Biochemist: The target is a peptidase inhibitor family I36 protein from Streptomyces luteireticuli.

Target sequence: MRVGFARLATCAGAVALLAGLSATSATATARVAPDSGDCRQGEFCLWDDADYQGRFGFFTSQVANLRQNGLNDNVSSVINKTDRSWCLYRDADFSGEYRVIRPGQWVPNLRNSTWGFNDMASSARPC

Starting antibody Fv, with the heavy chain (HC) and light chain (LC) each numbered sequentially: VH: QVQLKQSDAELVKPGASVKISCKASGYSIDDNPLHWVKQKPEQGLDWIGYINLRLGLLKYNEKFKDKVTLTADKSSSTASMHLNSLTSEDSAVYFCKREDGDISYWGQGTTLTVSS VL: DILMTQSHKFMSTSVGDRVSITCKASQDIFHLLAWYQQKPGRSPKVLIYSASNRFTGVPDRFTGSGSGTDFTLTISNVQSEDLTDYFCQQYLEVQETFGVGTKLELK

Predicted complex (target, then binder):
């Protein structure tokens, strides 16, 4: 049972929605990375490639298993546009080693020595 | 060496407006979020708001949203806080602070005195 | 808003003593708490971040502990320069909130 979160719109939604008649309205928002995704105010955003590239997922509530979003153990970049810190956990169900992503923090590459968490995240929640 | 240098103390009359500035050196002002905090004598600290220039985020404490306007300018490396319609309740020391992960670095503070 | 409560506005101690200053959050803030020292007329200086991590250059007589809602700053072997104000801060949310502070005074 999932606890209120947006689907991984980028697996189907970001590409498909942007290809539809309403895609132009989605691309009009202020964006951090060109055409790779659209992290909006109030969203916690994950990408499977560095520099906000590749498969995109956005969340407004916890996600117990990123496998449902195709992002399990693949997350390489993060933007937190929410008003709350988020914890990225290595294991599903908010377990194991974790990293804290502060409100308004951007992480272009989780591989760097400050983070050391590339391709490790399996769950995330506001913490 | 990272520094936040705030503008000098201000003595102003009720009803006026004032701009308090915070100049960053040793880093780019869009590298980290910048927060503003109010401290009244013998009272606690109140978070006013923050600006995240890189991500285009701007948030205010609801208590201050009609009192304060926050701006930041990368080319001058300066953040500013504009306070309007000043009253004696606005007399305080105002701090800017740079957030770098778990660590905050504070400016020296700017004393605002609102006196008739 | 997350309320940060320091139960003692003032605490009396002697040089060489051990003192503990407490801070309670109105909800779980995990480890996202900092402790500050502030001398009169000066800006706050961070002592402890992440509830228990000592900032660079802070003497090891300062120790932070706790998680969740209950946090403690302990000063062992109090020095005269430690007789000043201490407050906690949560940074779980972007809207930070602060304890009102505890002034450490000479007994």
């Amino acid at each position: 049972m999932r606890v209120g979160f947006a689907r991984l719109a980028t697996c189907a939604g970001a590409v498909a929605l942007l290809a539809g008649l309403s895609a132009t309205s989605a691309t009009a928002t202020a964006r951090v990375a060109p055409d790779s995704g659209d992290c909006r105010q109030g969203e916690f955003c994950l990408w499977d490639d560095a520099d906000y590239q590749g498969r995109f997922g956005f969340f407004t509530s916890q996600v117990a298993n990123l496998r449902q979003n195709g992002l399990n153990d693949n997350v390489s970049s993060v933007i937190n546009k929410t008003d709350r810190s988020w914890c990225l956990y290595r294991d599903a169900d908010f377990s194991g080693e974790y990293r804290v992503i502060r409100p308004g923090q951007w992480v272009p590459n989780l591989r760097n020595s400050t983070w050391g968490f590339n391709d490790m995240a399996s769950s995330a929640r506001p913490c | 060496q990272v520094q936040l240098k705030q503008s000098d103390a201000e003595l102003v009359k009720p009803g006026a407006s004032v701009k308090i500035s915070c100049k960053a050196s040793g880093y780019s002002i869009d590298d980290n979020p910048l927060h503003w905090v109010k401290q009244k004598p013998e009272q606690g600290l109140d978070w006013i708001g923050y600006i995240n220039l890189r991500l285009g985020l701007l948030k205010y404490n609801e208590k201050f949203k009609d009192k304060v306007t926050l701006t930041a300018d990368k080319s001058s490396s300066t953040a500013s806080m504009h306070l309007n319609s000043l009253t004696s309740e606005d007399s305080a020391v105002y701090f800017c602070k740079r957030e770098d992960g778990d660590i905050s670095y504070w400016g020296q503070g700017t004393t605002l005195t609102v006196s008739s | 808003d997350i309320l940060m409560t320091q139960s003692h506005k003032f605490m009396s101690t002697s040089v060489g003593d051990r003192v503990s200053i407490t801070c309670k959050a109105s909800q779980d803030i995990f480890h996202l708490l900092a402790w500050y020292q502030q001398k009169p007329g000066r800006s706050p200086k961070v002592l402890i971040y992440s509830a228990s991590n000592r900032f660079t250059g802070v003497p090891d007589r300062f120790t932070g502990s706790g998680s969740g809602t209950d946090f403690t700053l302990t000063i062992s072997n109090v020095q005269s320069e430690d007789l000043t104000d201490y407050f906690c801060q949560q940074y779980l949310e972007v809207q930070e909130t602060f304890g009102v502070g505890t002034k450490l005074e000479l007994k």

Structural biologist: All the structures and outcomes here are computed predictions, untested at the bench.

Biochemist: What happens with HC L57S?

Structural biologist: Leu57, in CDR-H2, rests against the target's Gln41 and Lys81. The variant is predicted to bind far worse, so the starting design remains our reference. No reliable binding geometry emerges. Serine is probably too short and polar to cover the hydrocarbon parts of those side chains.

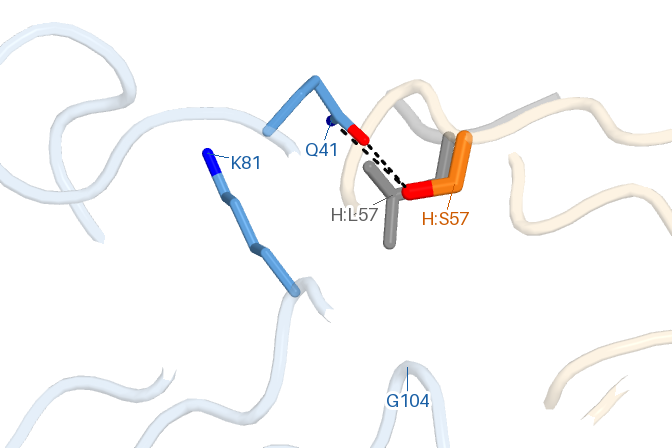
HC L57S near target Gln41, Lys81 and Gly104, with the old side chain gray, the new one orange and target residues blue. Only one of the repeated predictions is pictured each time, with dashes for its possible hydrogen bonds; some don't hold up in repeat predictions, and the text doesn't count them.

Biochemist: And HC G101L, in CDR-H3?

Structural biologist: Gly101 only grazes target Arg102. With leucine, predicted affinity is higher, and this becomes the reference. The backbone of Leu101 hydrogen-bonds to Arg102, and LC Leu92 gains contact with target Ser85. Replacing a flexible glycine may steady the loop in a shape that suits the arginine.

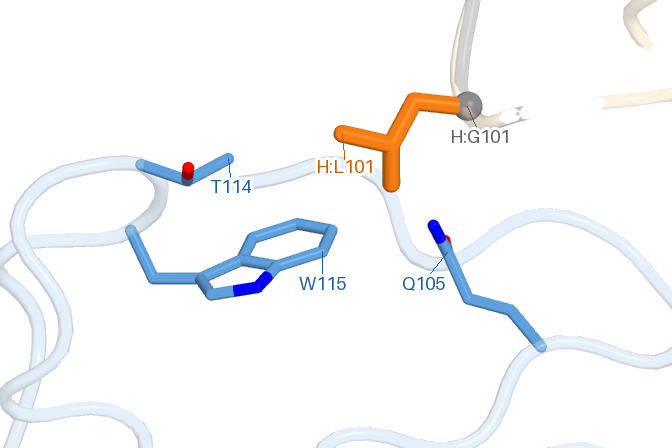
HC G101L with target Gln105, Thr114 and Trp115, the old binder superposed on the new pose.

Biochemist: What does HC D31E do?

Structural biologist: Asp31, in CDR-H1, brushes target Trp106. The variant ranks about the same, so the change is not kept. Glutamate's contact is just as marginal, which suggests the extra reach is of little use.

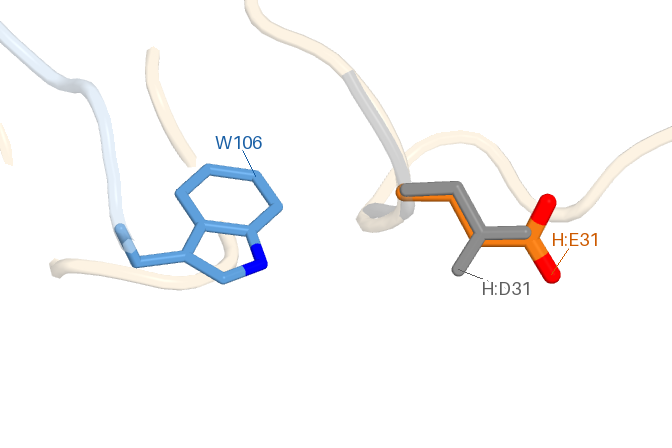
HC D31E beside target Trp106.

Biochemist: How about HC R54W?

Structural biologist: Arg54, in CDR-H2, lies against target Trp106. This variant is far inferior by the score and is set aside. The new tryptophan still meets Trp106, but HC Pro33 loses its contact with that residue. Perhaps the bulky double ring can only fit by disturbing the neighboring packing.

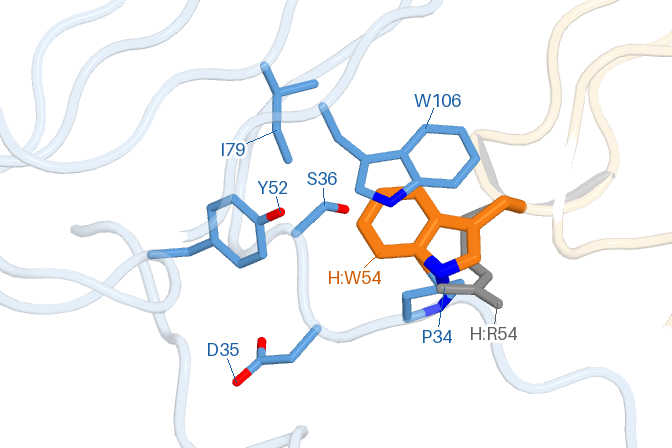
HC R54W with target Trp106, Tyr52, Ile79 and nearby residues, the old binder overlaid on the new pose.

Biochemist: What about HC E99N together with LC F30W?

Structural biologist: Glu99, in CDR-H3, forms a salt bridge with target Arg102, while Phe30, in CDR-L1, leans on target Cys127. The pair is predicted to bind far more weakly, and neither change is carried forward. The complex cannot be placed with confidence. Neutral asparagine cannot make the salt bridge, and tryptophan may crowd its site, but either change or both could be responsible.

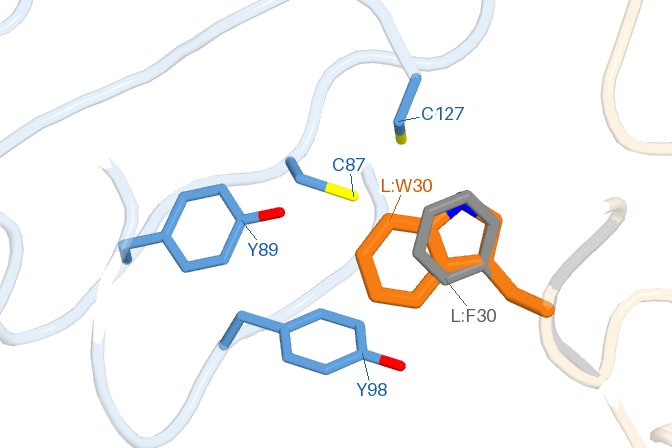
LC F30W near target Cys87, Tyr89, Tyr98 and Cys127, the variant superposed on the earlier design's pose.

Biochemist: How does HC N52D fare?

Structural biologist: Asn52, in CDR-H2, hydrogen-bonds to the backbone of Gly104, in a target strand. Aspartate ranks far worse, leaving the reference as it is. There is no dependable bound structure to inspect, but the chemistry offers a likely reason. Asparagine's amide can donate a hydrogen bond to a backbone carbonyl, whereas charged aspartate, though similar in size, can only accept.

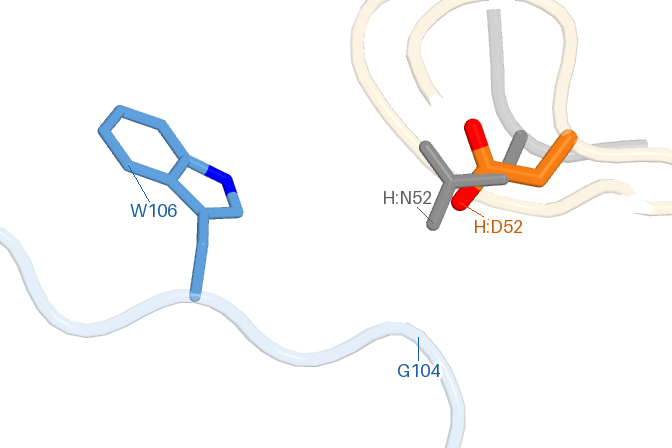
HC N52D beside target Gly104 and Trp106.

Biochemist: Take HC R54Y with LC L92I.

Structural biologist: Arg54 sits against target Trp106. Leu92, in CDR-L3, contacts target Ser85 and Cys127, and its backbone hydrogen-bonds to Ser85. The variant is predicted to bind more tightly and becomes the reference, with both changes. Tyr54 keeps the Trp106 contact. Ile92 preserves the hydrogen bonds and nestles against Arg84 and Cys127, while HC Leu101 now reaches target Trp115.

Biochemist: Why would tyrosine differ from tryptophan at HC 54?

Structural biologist: Its smaller ring may fit where tryptophan's does not, and isoleucine's branching may favor an extended backbone alongside Ser85. Since the changes come together, neither can be credited alone.

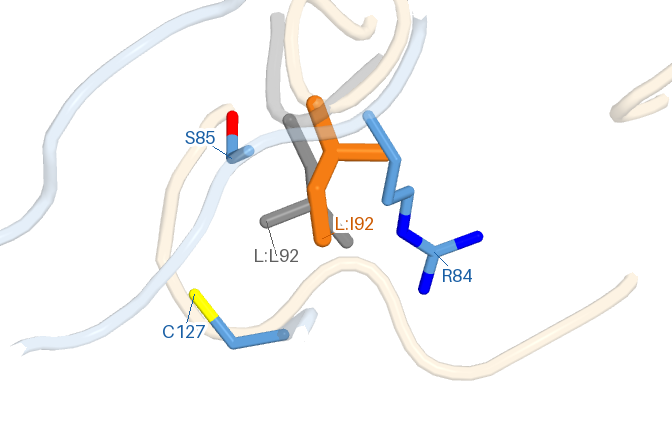
LC L92I with target Arg84, Ser85 and Cys127.

Biochemist: What if that position then takes LC I92K?

Structural biologist: Ile92 brings the Arg84 and Cys127 contacts and the bonding to Ser85. With lysine, predicted affinity is far lower, so isoleucine stays. Lys92 touches Ser85 and hydrogen-bonds to it and to the Cys127 backbone, but the backbone-to-backbone link with Ser85 goes, as does the packing against Arg84 and Cys127.

Around target Arg102, HC Glu99 loses its close packing and LC Tyr91 a backbone hydrogen bond. HC Leu101 also leaves Trp115. New contacts from LC Phe30 to target Val100 and from LC Leu32 to Arg102 apparently do not compensate. A long, positive side chain probably suits this arginine-flanked spot less than a compact hydrophobic one.

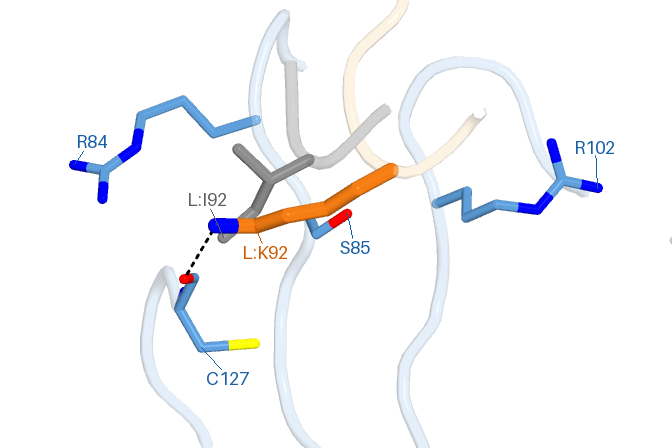
LC I92K among target Arg84, Ser85, Arg102 and Cys127.

Biochemist: And LC F30L?

Structural biologist: Phe30 rests on target Cys127. The variant is superior by the score and takes over as the reference. Leu30 keeps that contact, and LC Leu32 gains one with target Arg102, although HC Leu101 loses Trp115 and LC Tyr91 loses its backbone hydrogen bond to Arg102. A smaller hydrophobic residue may let CDR-L1 settle more comfortably, but these mixed effects do not clearly explain the gain.

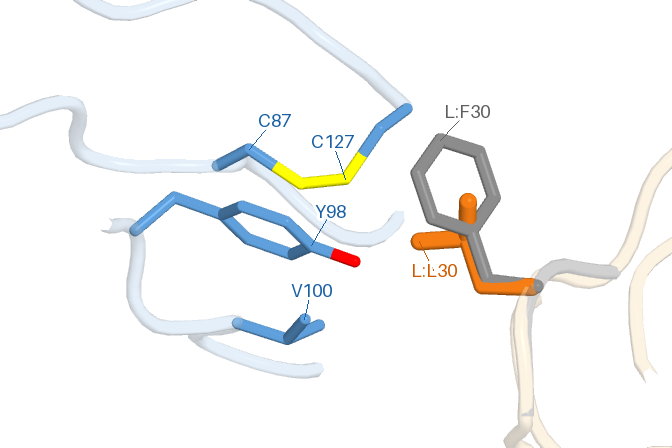
LC F30L with target Cys87, Tyr98, Val100 and Cys127, the old binder superposed on the new pose.

Biochemist: What comes of LC V94L?

Structural biologist: Val94, in CDR-L3, lies against target Asp83 and Pro103 and shares a backbone hydrogen bond with Asp83. Predicted affinity is essentially unchanged, and valine is retained. Leucine makes the same contacts, so its extra carbon seems to add little.

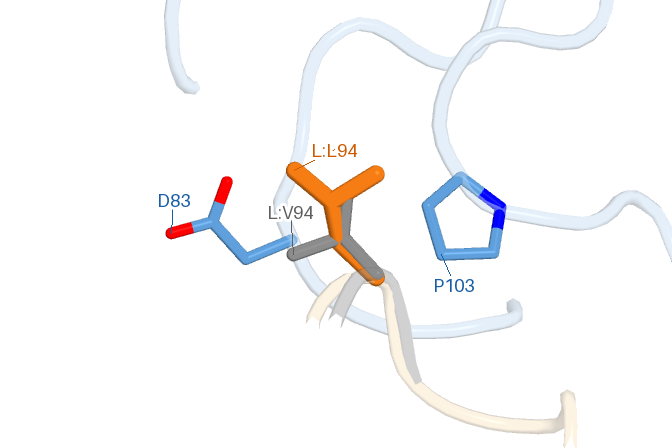
LC V94L next to target Asp83 and Pro103.

Biochemist: How about HC D100E plus LC E96Q?

Structural biologist: Neither Asp100, in CDR-H3, nor Glu96, in CDR-L3, consistently touches the target. The variant ranks level with the reference and is not adopted. The binder sits somewhat differently, but neither new residue engages the target, which may be why little changes.

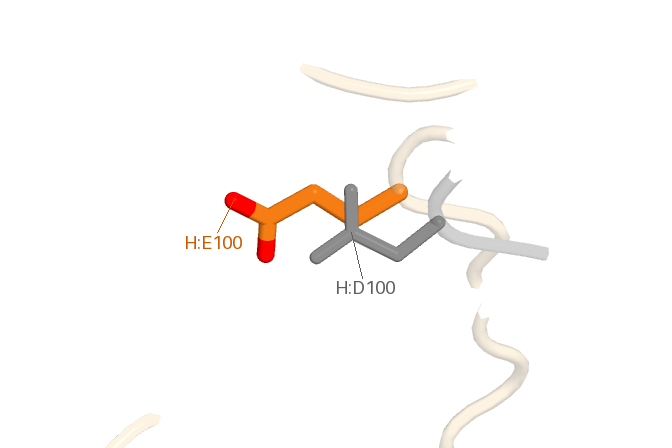
HC D100E, with no target residue near enough to show.

Biochemist: What does HC D102E give?

Structural biologist: The binder's Asp102, in CDR-H3, makes only glancing contact with the target's Arg102. The variant is predicted to bind about as well, so aspartate stays. Glutamate forms no lasting contact, suggesting that a nearby opposite charge is not enough to make a salt bridge.

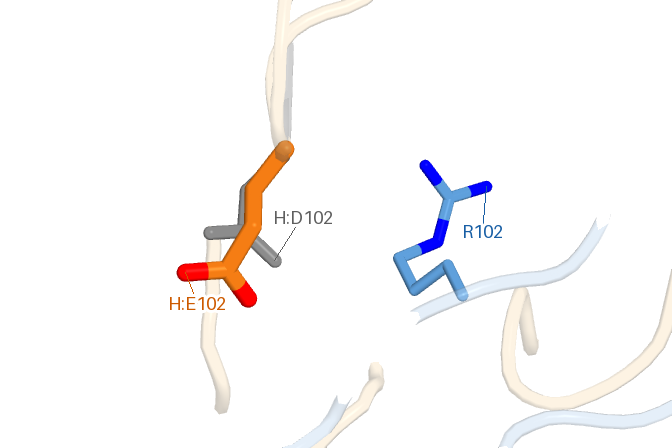
HC D102E near target Arg102.

Biochemist: And HC S28A, in CDR-H1?

Structural biologist: Ser28 has no persistent contact with the target. The two designs are comparable by the score, and the reference stands. Alanine also stays clear of the target. The binder repositions and LC Tyr91 regains its backbone hydrogen bond to Arg102, with no evident benefit.

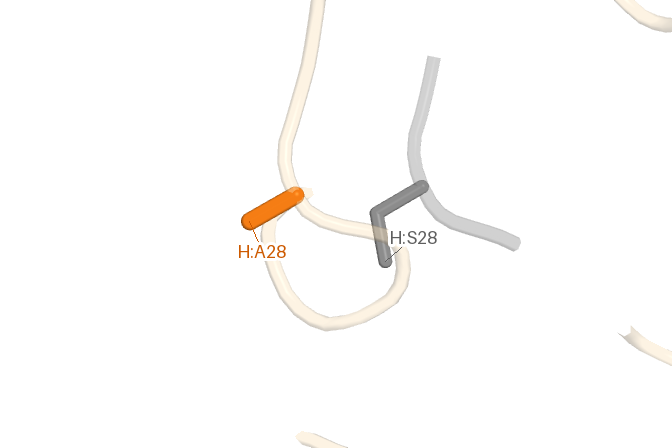
HC S28A, with no target residue within drawing range.

Biochemist: What happens with LC Y91W?

Structural biologist: Tyr91, in CDR-L3, lies against target Arg102. Tryptophan ranks about equally and is not taken forward. It keeps that contact, probably because either ring can offer arginine an aromatic face.

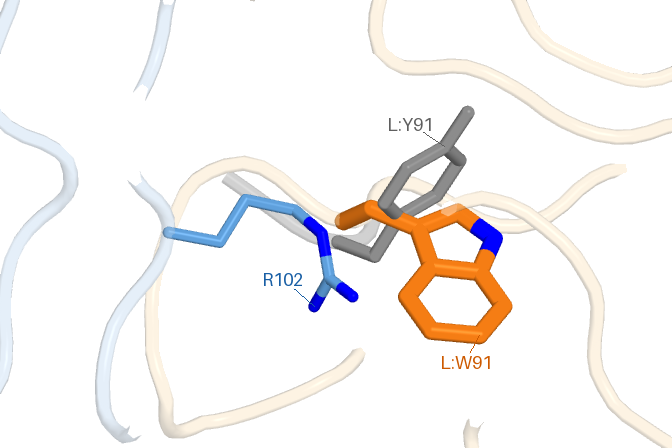
LC Y91W beside target Arg102.

Biochemist: And LC L32I?

Structural biologist: Leu32, in CDR-L1, touches target Val100 and Arg102. Predicted affinity is much the same, so leucine remains. Isoleucine holds on to Val100 but loses Arg102, hinting that the hydrophobic contact with valine is the more useful one.

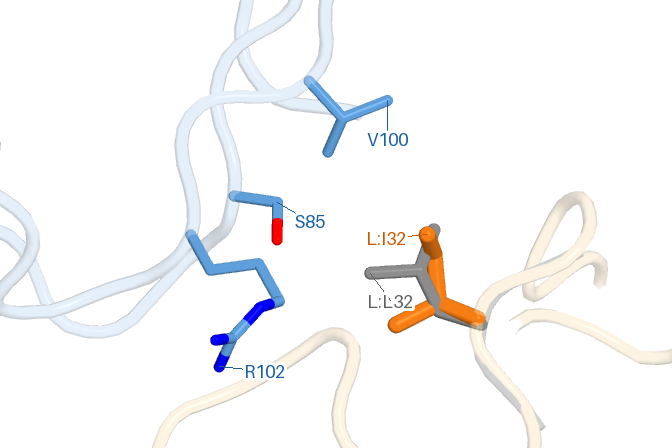
LC L32I with target Ser85, Val100 and Arg102.

Biochemist: Which design comes out best overall?

Structural biologist: The one carrying HC G101L, HC R54Y, LC L92I and LC F30L. It ranks far better than the start, and its interface is predicted with confidence.

Its sequence: VH: QVQLKQSDAELVKPGASVKISCKASGYSIDDNPLHWVKQKPEQGLDWIGYINLYLGLLKYNEKFKDKVTLTADKSSSTASMHLNSLTSEDSAVYFCKREDLDISYWGQGTTLTVSS VL: DILMTQSHKFMSTSVGDRVSITCKASQDILHLLAWYQQKPGRSPKVLIYSASNRFTGVPDRFTGSGSGTDFTLTISNVQSEDLTDYFCQQYIEVQETFGVGTKLELK

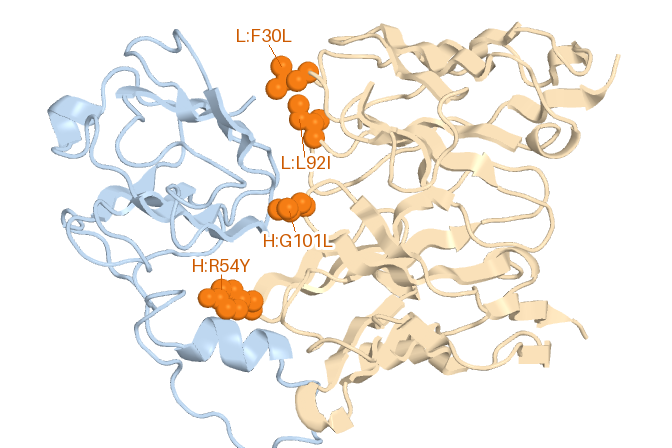
The whole final complex, with the target pale blue, the binder pale orange and side chains that differ from the start as orange spheres.

Biochemist: So what does this target want from a binder?

Structural biologist: Around target Gly104, Trp106 and Lys81, the predictions favor an amide at HC 52 for backbone bonding and leucine at HC 57. Tyr54, introduced alongside LC Ile92, joins HC Pro33 against Trp106. HC Leu55 covers Ile79, Lys81, Gly104 and Trp106, and HC Lys59 pairs with Asp83, though Pro33, Leu55 and Lys59 are never varied.

At target Arg102, the favored arrangement has an acid at HC 99, leucine rather than glycine at HC 101, and an aromatic ring at LC 91. Along Asp83 to Ser85, Val100 and Cys127, the predictions favor modest hydrophobic side chains at LC 30, 32, 92 and 94, with the backbone hydrogen bonds of CDR-L3 intact.

They argue against serine at HC 57, aspartate at HC 52, tryptophan at HC 54, lysine at LC 92, and HC E99N combined with LC F30W. Conservative changes at or beyond the rim of the interface make little predicted difference.